Scientist: The target is a tautomerase cis-CaaD-like domain-containing protein from Xylariales: MPLWEIFHTAAAFAAPLSKALLVQNITAYYVNAGLPAFYVNVLFRQMAGEDMWIGGRPAAAFPGADPEPEPLARPFVRLSIQHLAVHQPNETAMVAMCDRIDKWLSPHFEDYDWEYNIEQPPRALWRINGIIPPPSGSEAERKWVEEGRPSKWY

The starting minibinder is: GQRVDQTMEKDGDKVTFRATVTNLKGEERKYELKALEEDVDDANAAFIKEVKKIEKEVHEGDKRN

The two are predicted to dock like this:
Amino acid sequence: MPLWEIFHTAAAFAAPLSKALLVQNITAYYVNAGLPAFYVNVLFRQMAGEDMWIGGRPAAAFPGADPEPEPLARPFVRLSIQHLAVHQPNETAMVAMCDRIDKWLSPHFEDYDWEYNIEQPPRALWRINGIIPPPSGSEAERKWVEEGRPSKWY
Amino acid sequence: GQRVDQTMEKDGDKVTFRATVTNLKGEERKYELKALEEDVDDANAAFIKEVKKIEKEVHEGDKRN
């Protein structure tokens, strides 16, 4: 499971379809890598300016705010990413993955400052509909890709 | 409302990106980009930039109507 939690203020993704385009492109990234599309979970979490602070500055103005410190000049997007299905095995592979993610997604963030990090939690602590997801690259995983839904394989 | 649908398909060493952007009247605007798999990351970036441009044009067209 790729889990993407995307924290932002109202100023980010204001254009129609900007969330849909981003979500579909994130999903395509993992489908290109051979994962079932339904593994990809993307959650947008809109934040009031008073609830999101970067470098001691609020991410956006909010009612009753002190004019100092001033809010950020550009919208800021914070992404927390977890990878359960496939872990990168070493630092070189981790850096290469981030370089690839940067290239794939940077067109979505031209008007924003953005920051993410990726965690690789234990695969053993992952269930879908009470089912243990099949090993990466297995025939059962290919069946899940083809069917677009989880199914008992054991 | 407006809609965007995108796909990416692989065939051997080739990839094809397709998008359909649908306006409020249901009119579709389609875009396709073909590339070699070795260039997929650059092709994806170019594809997204063009789809964003199309989406903006469709949105501006909806405002006029």

Where do they meet?

Colleague: The binder's first strand and helix lie against a mostly helical site, spanning target residues Ala15 to Asn32 and Arg100 to Glu110. All structures and binding outcomes here are computed, not measured.

Scientist: The binder's strand residue Val4 touches target Leu17, Ala20 and Leu21, while its Gln6 meets Leu21, Gln24 and Asn25. Might Val4Leu/Gln6Met bind more poorly?

Colleague: No, it should bind better, and becomes the incumbent. Leu4 keeps the same partners, and Met6 trades a hydrogen bond to Leu21's backbone for packing. Added hydrophobic surface probably suits this patch, though either substitution could be responsible.

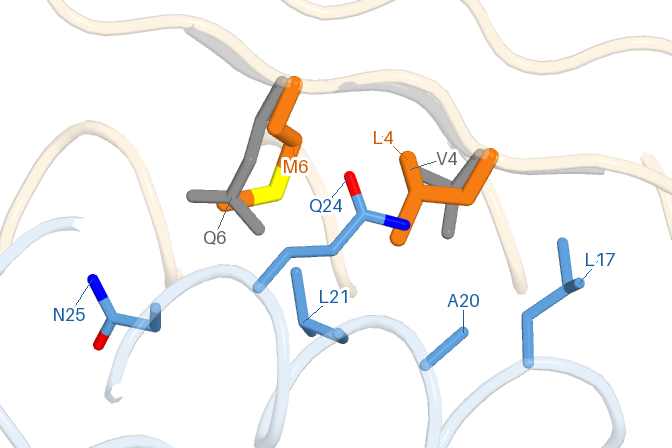
Val4Leu/Gln6Met beside target Leu17, Ala20, Leu21, Gln24 and Asn25, with old side chains gray, new ones orange and target residues blue. These views use one predicted model apiece and draw its polar contacts as dashes; the text goes by what most predictions agree on, which may be fewer bonds.

Scientist: Binder Val21, on the second strand, grazes target Leu17. Its helical Asn44 hydrogen-bonds to Asn25 and Trp104's backbone. Would Val21Phe/Asn44Trp hurt?

Colleague: Yes, it's predicted to hurt badly. No reliable complex emerges. Tryptophan may be too bulky for Asn44's polar niche, but Phe21 could contribute.

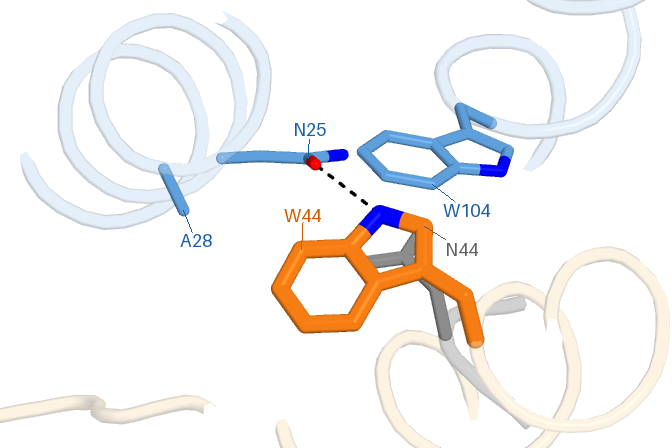
Asn44Trp with target Asn25, Ala28 and Trp104.

Scientist: Binder Gln2, in a loop, and Glu55, in the helix, both touch target Leu17. Is Gln2Leu/Glu55Ala worth pursuing?

Colleague: Not for binding, which is predicted to stay about the same. Both replacements still touch Leu17, suggesting neither polar group is essential.

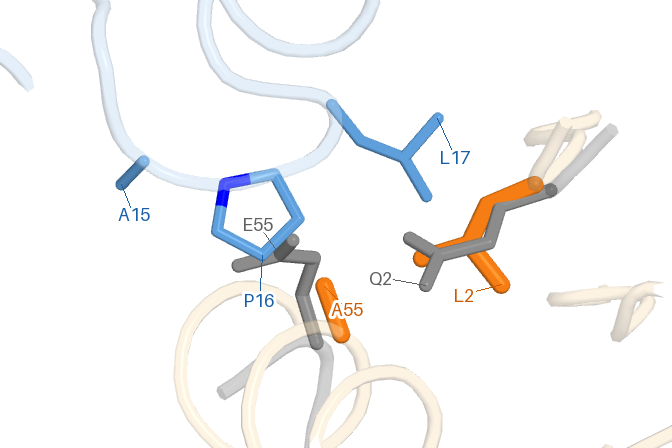
Gln2Leu/Glu55Ala near target Ala15, Pro16 and Leu17.

Scientist: The binder's strand Met8 contacts Ala28, Asn32 and Trp104, and its helical Ile48 contacts Leu21, Asn25, Pro107 and His108. How should Met8Glu/Ile48Val rank?

Colleague: Far below the incumbent in predicted binding. Glu8 hydrogen-bonds to Asn32 but loses Ala28 and Trp104, while Val48 no longer reaches Leu21 or Asn25. Both originals bridge the site's two segments, so lost packing is the likely cause.

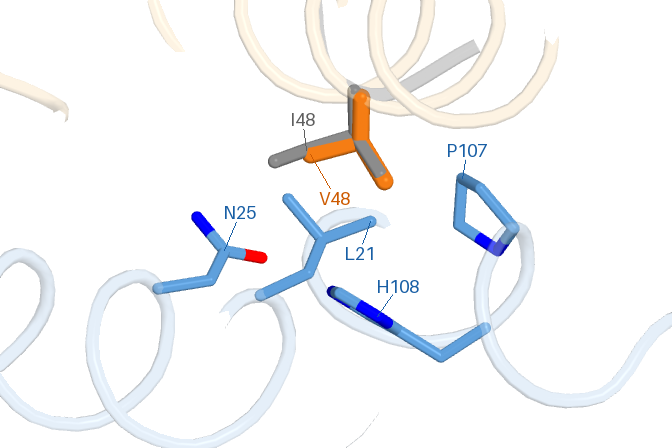
Ile48Val among target Leu21, Asn25, Pro107 and His108.

Scientist: Binder Leu4 rests on Leu17, Ala20 and Leu21. Its helical Lys52 touches Leu21, bonds to Pro107's backbone and pairs with Glu110. Does Leu4Tyr/Lys52Arg cost anything?

Colleague: Yes, a large loss is predicted, although Arg52 adds contact with His108 and a salt bridge to Asp111. Tyr4 loses a backbone hydrogen bond to Gln24, and binder Met6 leaves Leu21. Extra bulk may displace the strand, but the contacts don't settle it.

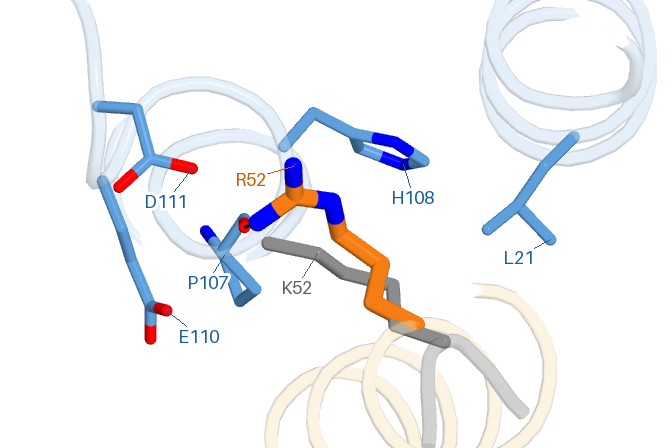
Lys52Arg with target Leu21, Pro107, His108, Glu110 and Asp111.

Scientist: Binder Asn44 links target Asn25 and Trp104, and Glu55 touches Leu17. Might Asn44Tyr/Glu55Phe bind more poorly?

Colleague: Yes, much poorer binding is expected, with no dependable placement of the binder. Both aromatics at 44 accompany this result, suggesting crowding or lost hydrogen bonds, though neither appears alone.

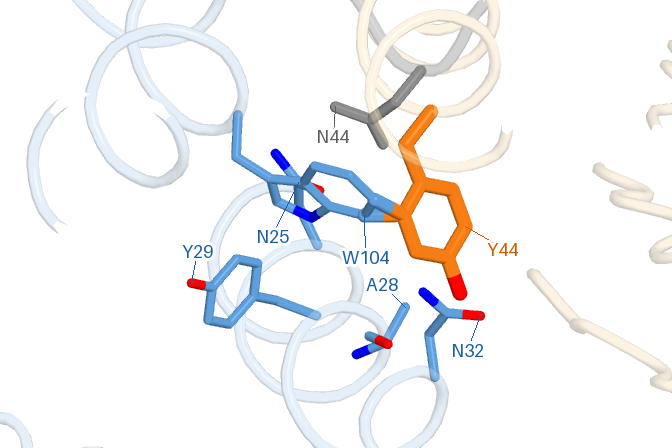
Asn44Tyr near target Asn25, Ala28, Tyr29, Asn32 and Trp104.

Scientist: Binder Gln2 touches Leu17, and its helical Val40 now only brushes Arg100 and Trp104. Would Gln2Met/Val40Ile hurt?

Colleague: No, it should help, and this mutant becomes the incumbent. Met2 covers Pro16 as well as Leu17, and Ile40 settles against Trp104. Each plausibly adds nonpolar contact at an edge of the site.

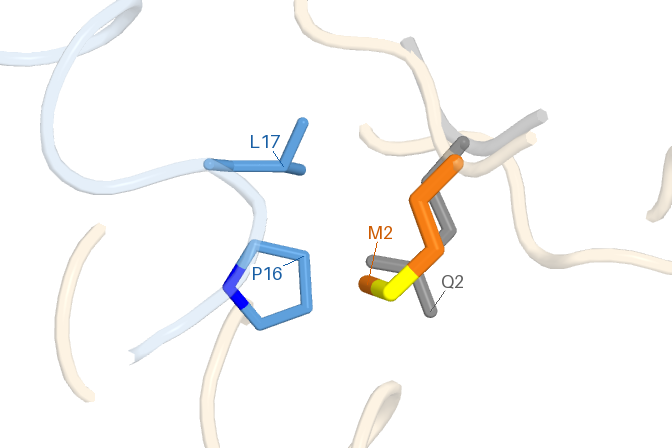
Gln2Met beside target Pro16 and Leu17.

Scientist: Binder Met6 lies against Leu21, Gln24 and Asn25, and its helical Lys49 against Pro107. Is Met6Tyr/Lys49Leu worth pursuing?

Colleague: Yes, it's predicted to bind better and is carried forward. Tyr6 lies on Gln24 and Ala28, and Leu49 offers Pro107 an uncharged partner. Binder residues 4 and 6 both lose backbone hydrogen bonds to Gln24, so the contacts don't readily explain the gain.

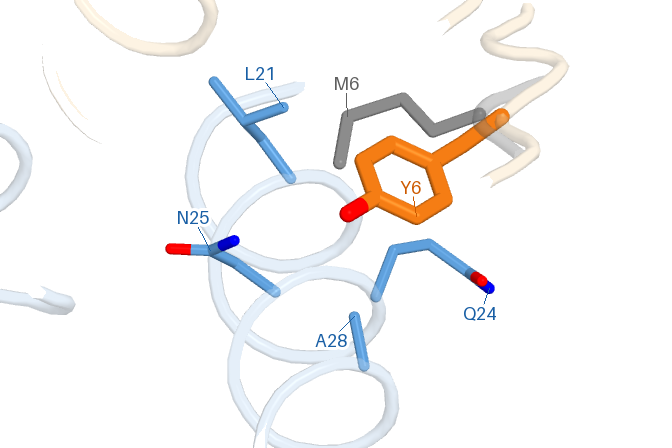
Met6Tyr with target Leu21, Gln24, Asn25 and Ala28.

Scientist: Binder Tyr6 touches Gln24 and Ala28, while its helical Ala45 scarcely reaches Lys103 and Pro107. Where does Tyr6Arg/Ala45Ile rank?

Colleague: Below the incumbent, by prediction. Arg6 hydrogen-bonds to Asn25 but leaves Ala28, the strand's backbone bonds to Gln24 return, and Ile45 contacts Lys103 and Pro107. Added contacts evidently needn't mean a better fit.

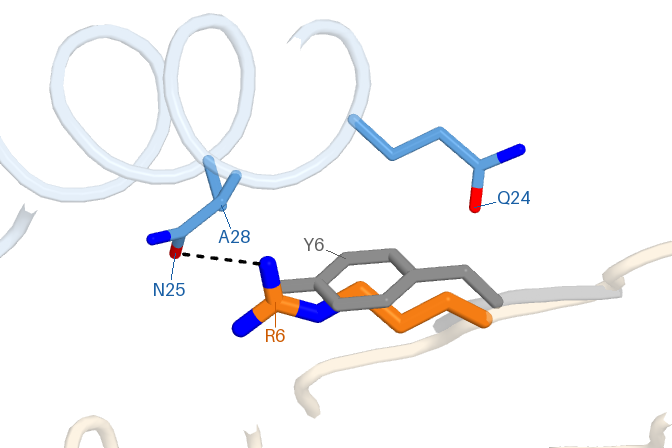
Tyr6Arg near target Gln24, Asn25 and Ala28.

Scientist: With binder Tyr6 still on Gln24 and Ala28, and helical Val51 on Leu21, does Tyr6Arg/Val51Met cost anything?

Colleague: Yes, predicted binding falls. Met51 keeps Leu21, Arg6 again bonds to Asn25, and binder Lys10 loses its bond to Asn32's backbone. Arginine is common to both mutants, so its length or charge may fit poorly here.

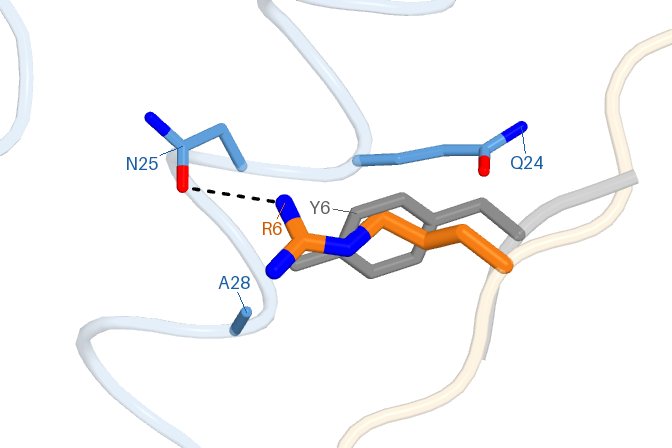
Tyr6Arg alongside target Gln24, Asn25 and Ala28.

Scientist: Again from binder Tyr6 on Gln24 and Ala28, and Ala45 skimming Lys103 and Pro107, might Tyr6Ser/Ala45Phe bind more poorly?

Colleague: No, binding should be similar, so the incumbent stays. Ser6 hydrogen-bonds to Gln24, and Phe45 rests on Pro107. Either the tyrosine ring is dispensable or these contacts compensate.

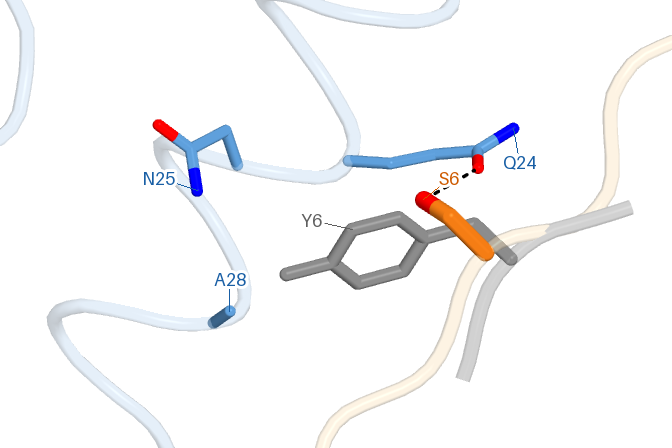
Tyr6Ser with target Gln24, Asn25 and Ala28.

Scientist: In the binder's helix, Asp42 forms a salt bridge with Lys103, and Leu49 touches Pro107. Would Asp42Asn/Leu49Trp hurt?

Colleague: No, likely no real effect. Asn42 hydrogen-bonds to Lys103, and Trp49 spreads over Pro107 and Glu110. There seems to be room at 49, with no evident reward for filling it.

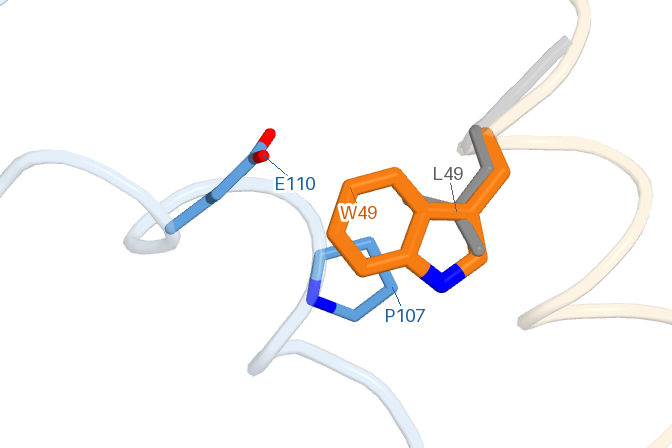
Leu49Trp beside target Pro107 and Glu110.

Scientist: Binder Met2 covers Pro16 and Leu17, and Asp42 pairs with Lys103. Is Met2His/Asp42Gln worth pursuing?

Colleague: No, it's expected to bind worse. His2 keeps both partners, while Gln42 makes no lasting contact. Polar histidine may suit that nonpolar patch less well, though losing Lys103 could also matter.

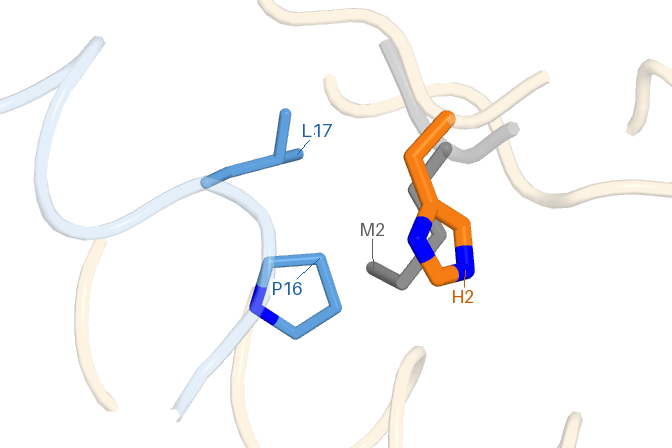
Met2His near target Pro16 and Leu17.

Scientist: Binder Met2 lies on target Pro16 and Leu17, and binder Phe17, on the second strand, grazes Trp104. How should Met2Lys/Phe17Tyr rank?

Colleague: Far below the incumbent in the predictions. Lys2 loses steady contact, Tyr17 still only grazes Trp104, and binder Asn44 and Glu55 lose bonds to the backbones of Trp104 and Leu17. Charge probably suits position 2 badly, though the new hydroxyl might also disturb the binder's packing.

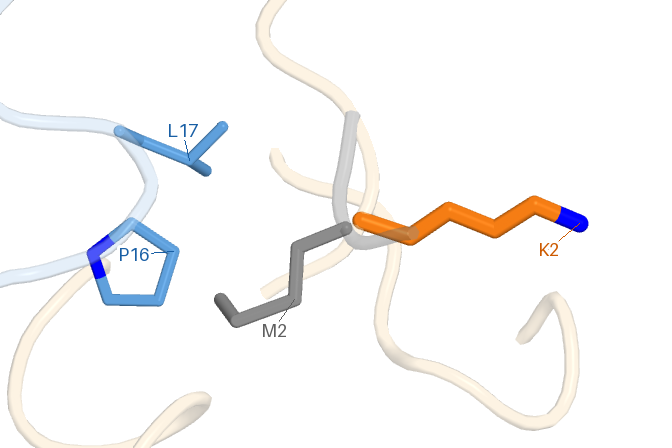
Met2Lys with target Pro16 and Leu17.

Scientist: In the binder's helix, Ile40 touches Trp104 and His59 touches Pro16. Does Ile40Glu/His59Lys cost anything?

Colleague: Yes, a loss is predicted. Lys59 keeps Pro16. Glu40 gains a hydrogen bond to Asn32 and a salt bridge to Arg100 but gives up Trp104, and the polar contacts may not repay that lost packing.

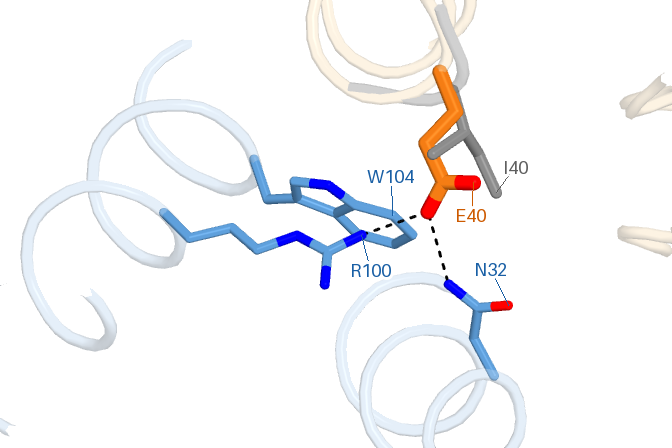
Ile40Glu among target Asn32, Arg100 and Trp104.

Scientist: Binder Asp42 pairs with Lys103, while Glu55 touches Leu17 and now bonds to the backbones of Leu17 and Ser18. Might Asp42Glu/Glu55Asp bind more poorly?

Colleague: No, binding should be similar. Glu42 hardly reaches Lys103, and Asp55 keeps Leu17 but loses Ser18. That salt bridge looks dispensable, which points toward His2 in the earlier Met2His/Asp42Gln mutant.

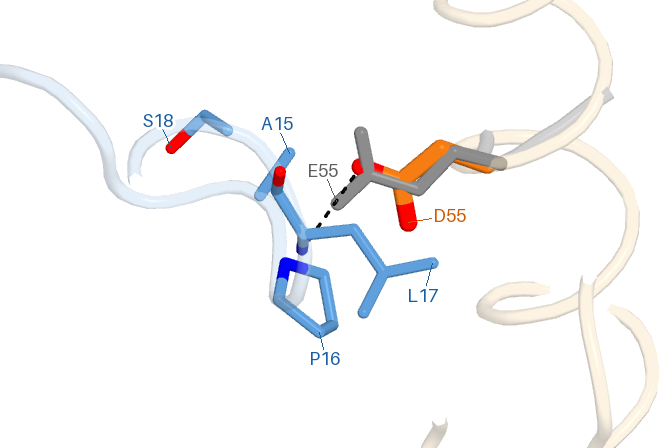
Glu55Asp near target Ala15, Pro16, Leu17 and Ser18.

Scientist: Which design is best overall?

Colleague: Gln2Met/Val4Leu/Gln6Tyr/Val40Ile/Lys49Leu, predicted to bind far better than the start, with a confidently modelled interface: GMRLDYTMEKDGDKVTFRATVTNLKGEERKYELKALEEDIDDANAAFILEVKKIEKEVHEGDKRN

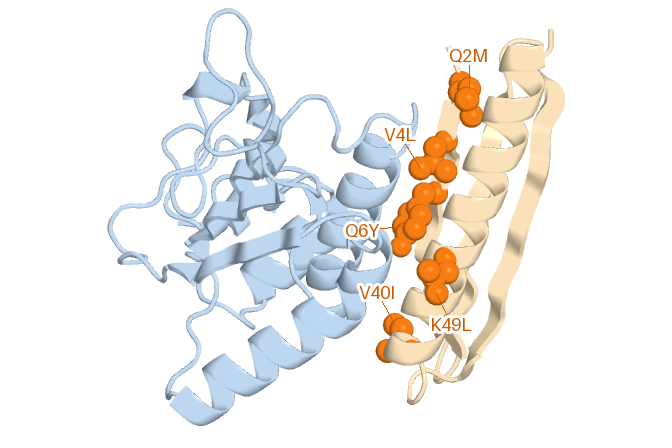
The whole final complex, with the target pale blue, the binder pale orange and side chains that differ from the start as orange spheres.

Scientist: So what does this target want from a binder?

Colleague: Substitutions come in pairs, so individual roles are inferred, but the predictions favor moderately sized hydrophobic side chains. The binder's Met2 and Leu4 cover the target's Pro16, Leu17, Ala20 and Leu21 patch, Met8 and Ile40 meet Trp104, and Ile48 spans Leu21 to His108. Among these sits the small, polar Asn44, bonding to Asn25 and Trp104. Tyr6 and Leu49 are favored together, though both positions seem to allow alternatives, as do 42 and 55. Binder Asp41 and Lys52 supply salt bridges to Arg100 and Glu110, whose importance isn't isolated.

The predictions argue against aromatics at 44, arginine at 6, histidine or lysine at 2, and, more tentatively, tyrosine at 4 or a shorter side chain at 48. They also disfavor trading the packing on Trp104 for acidic side chains at 8 or 40.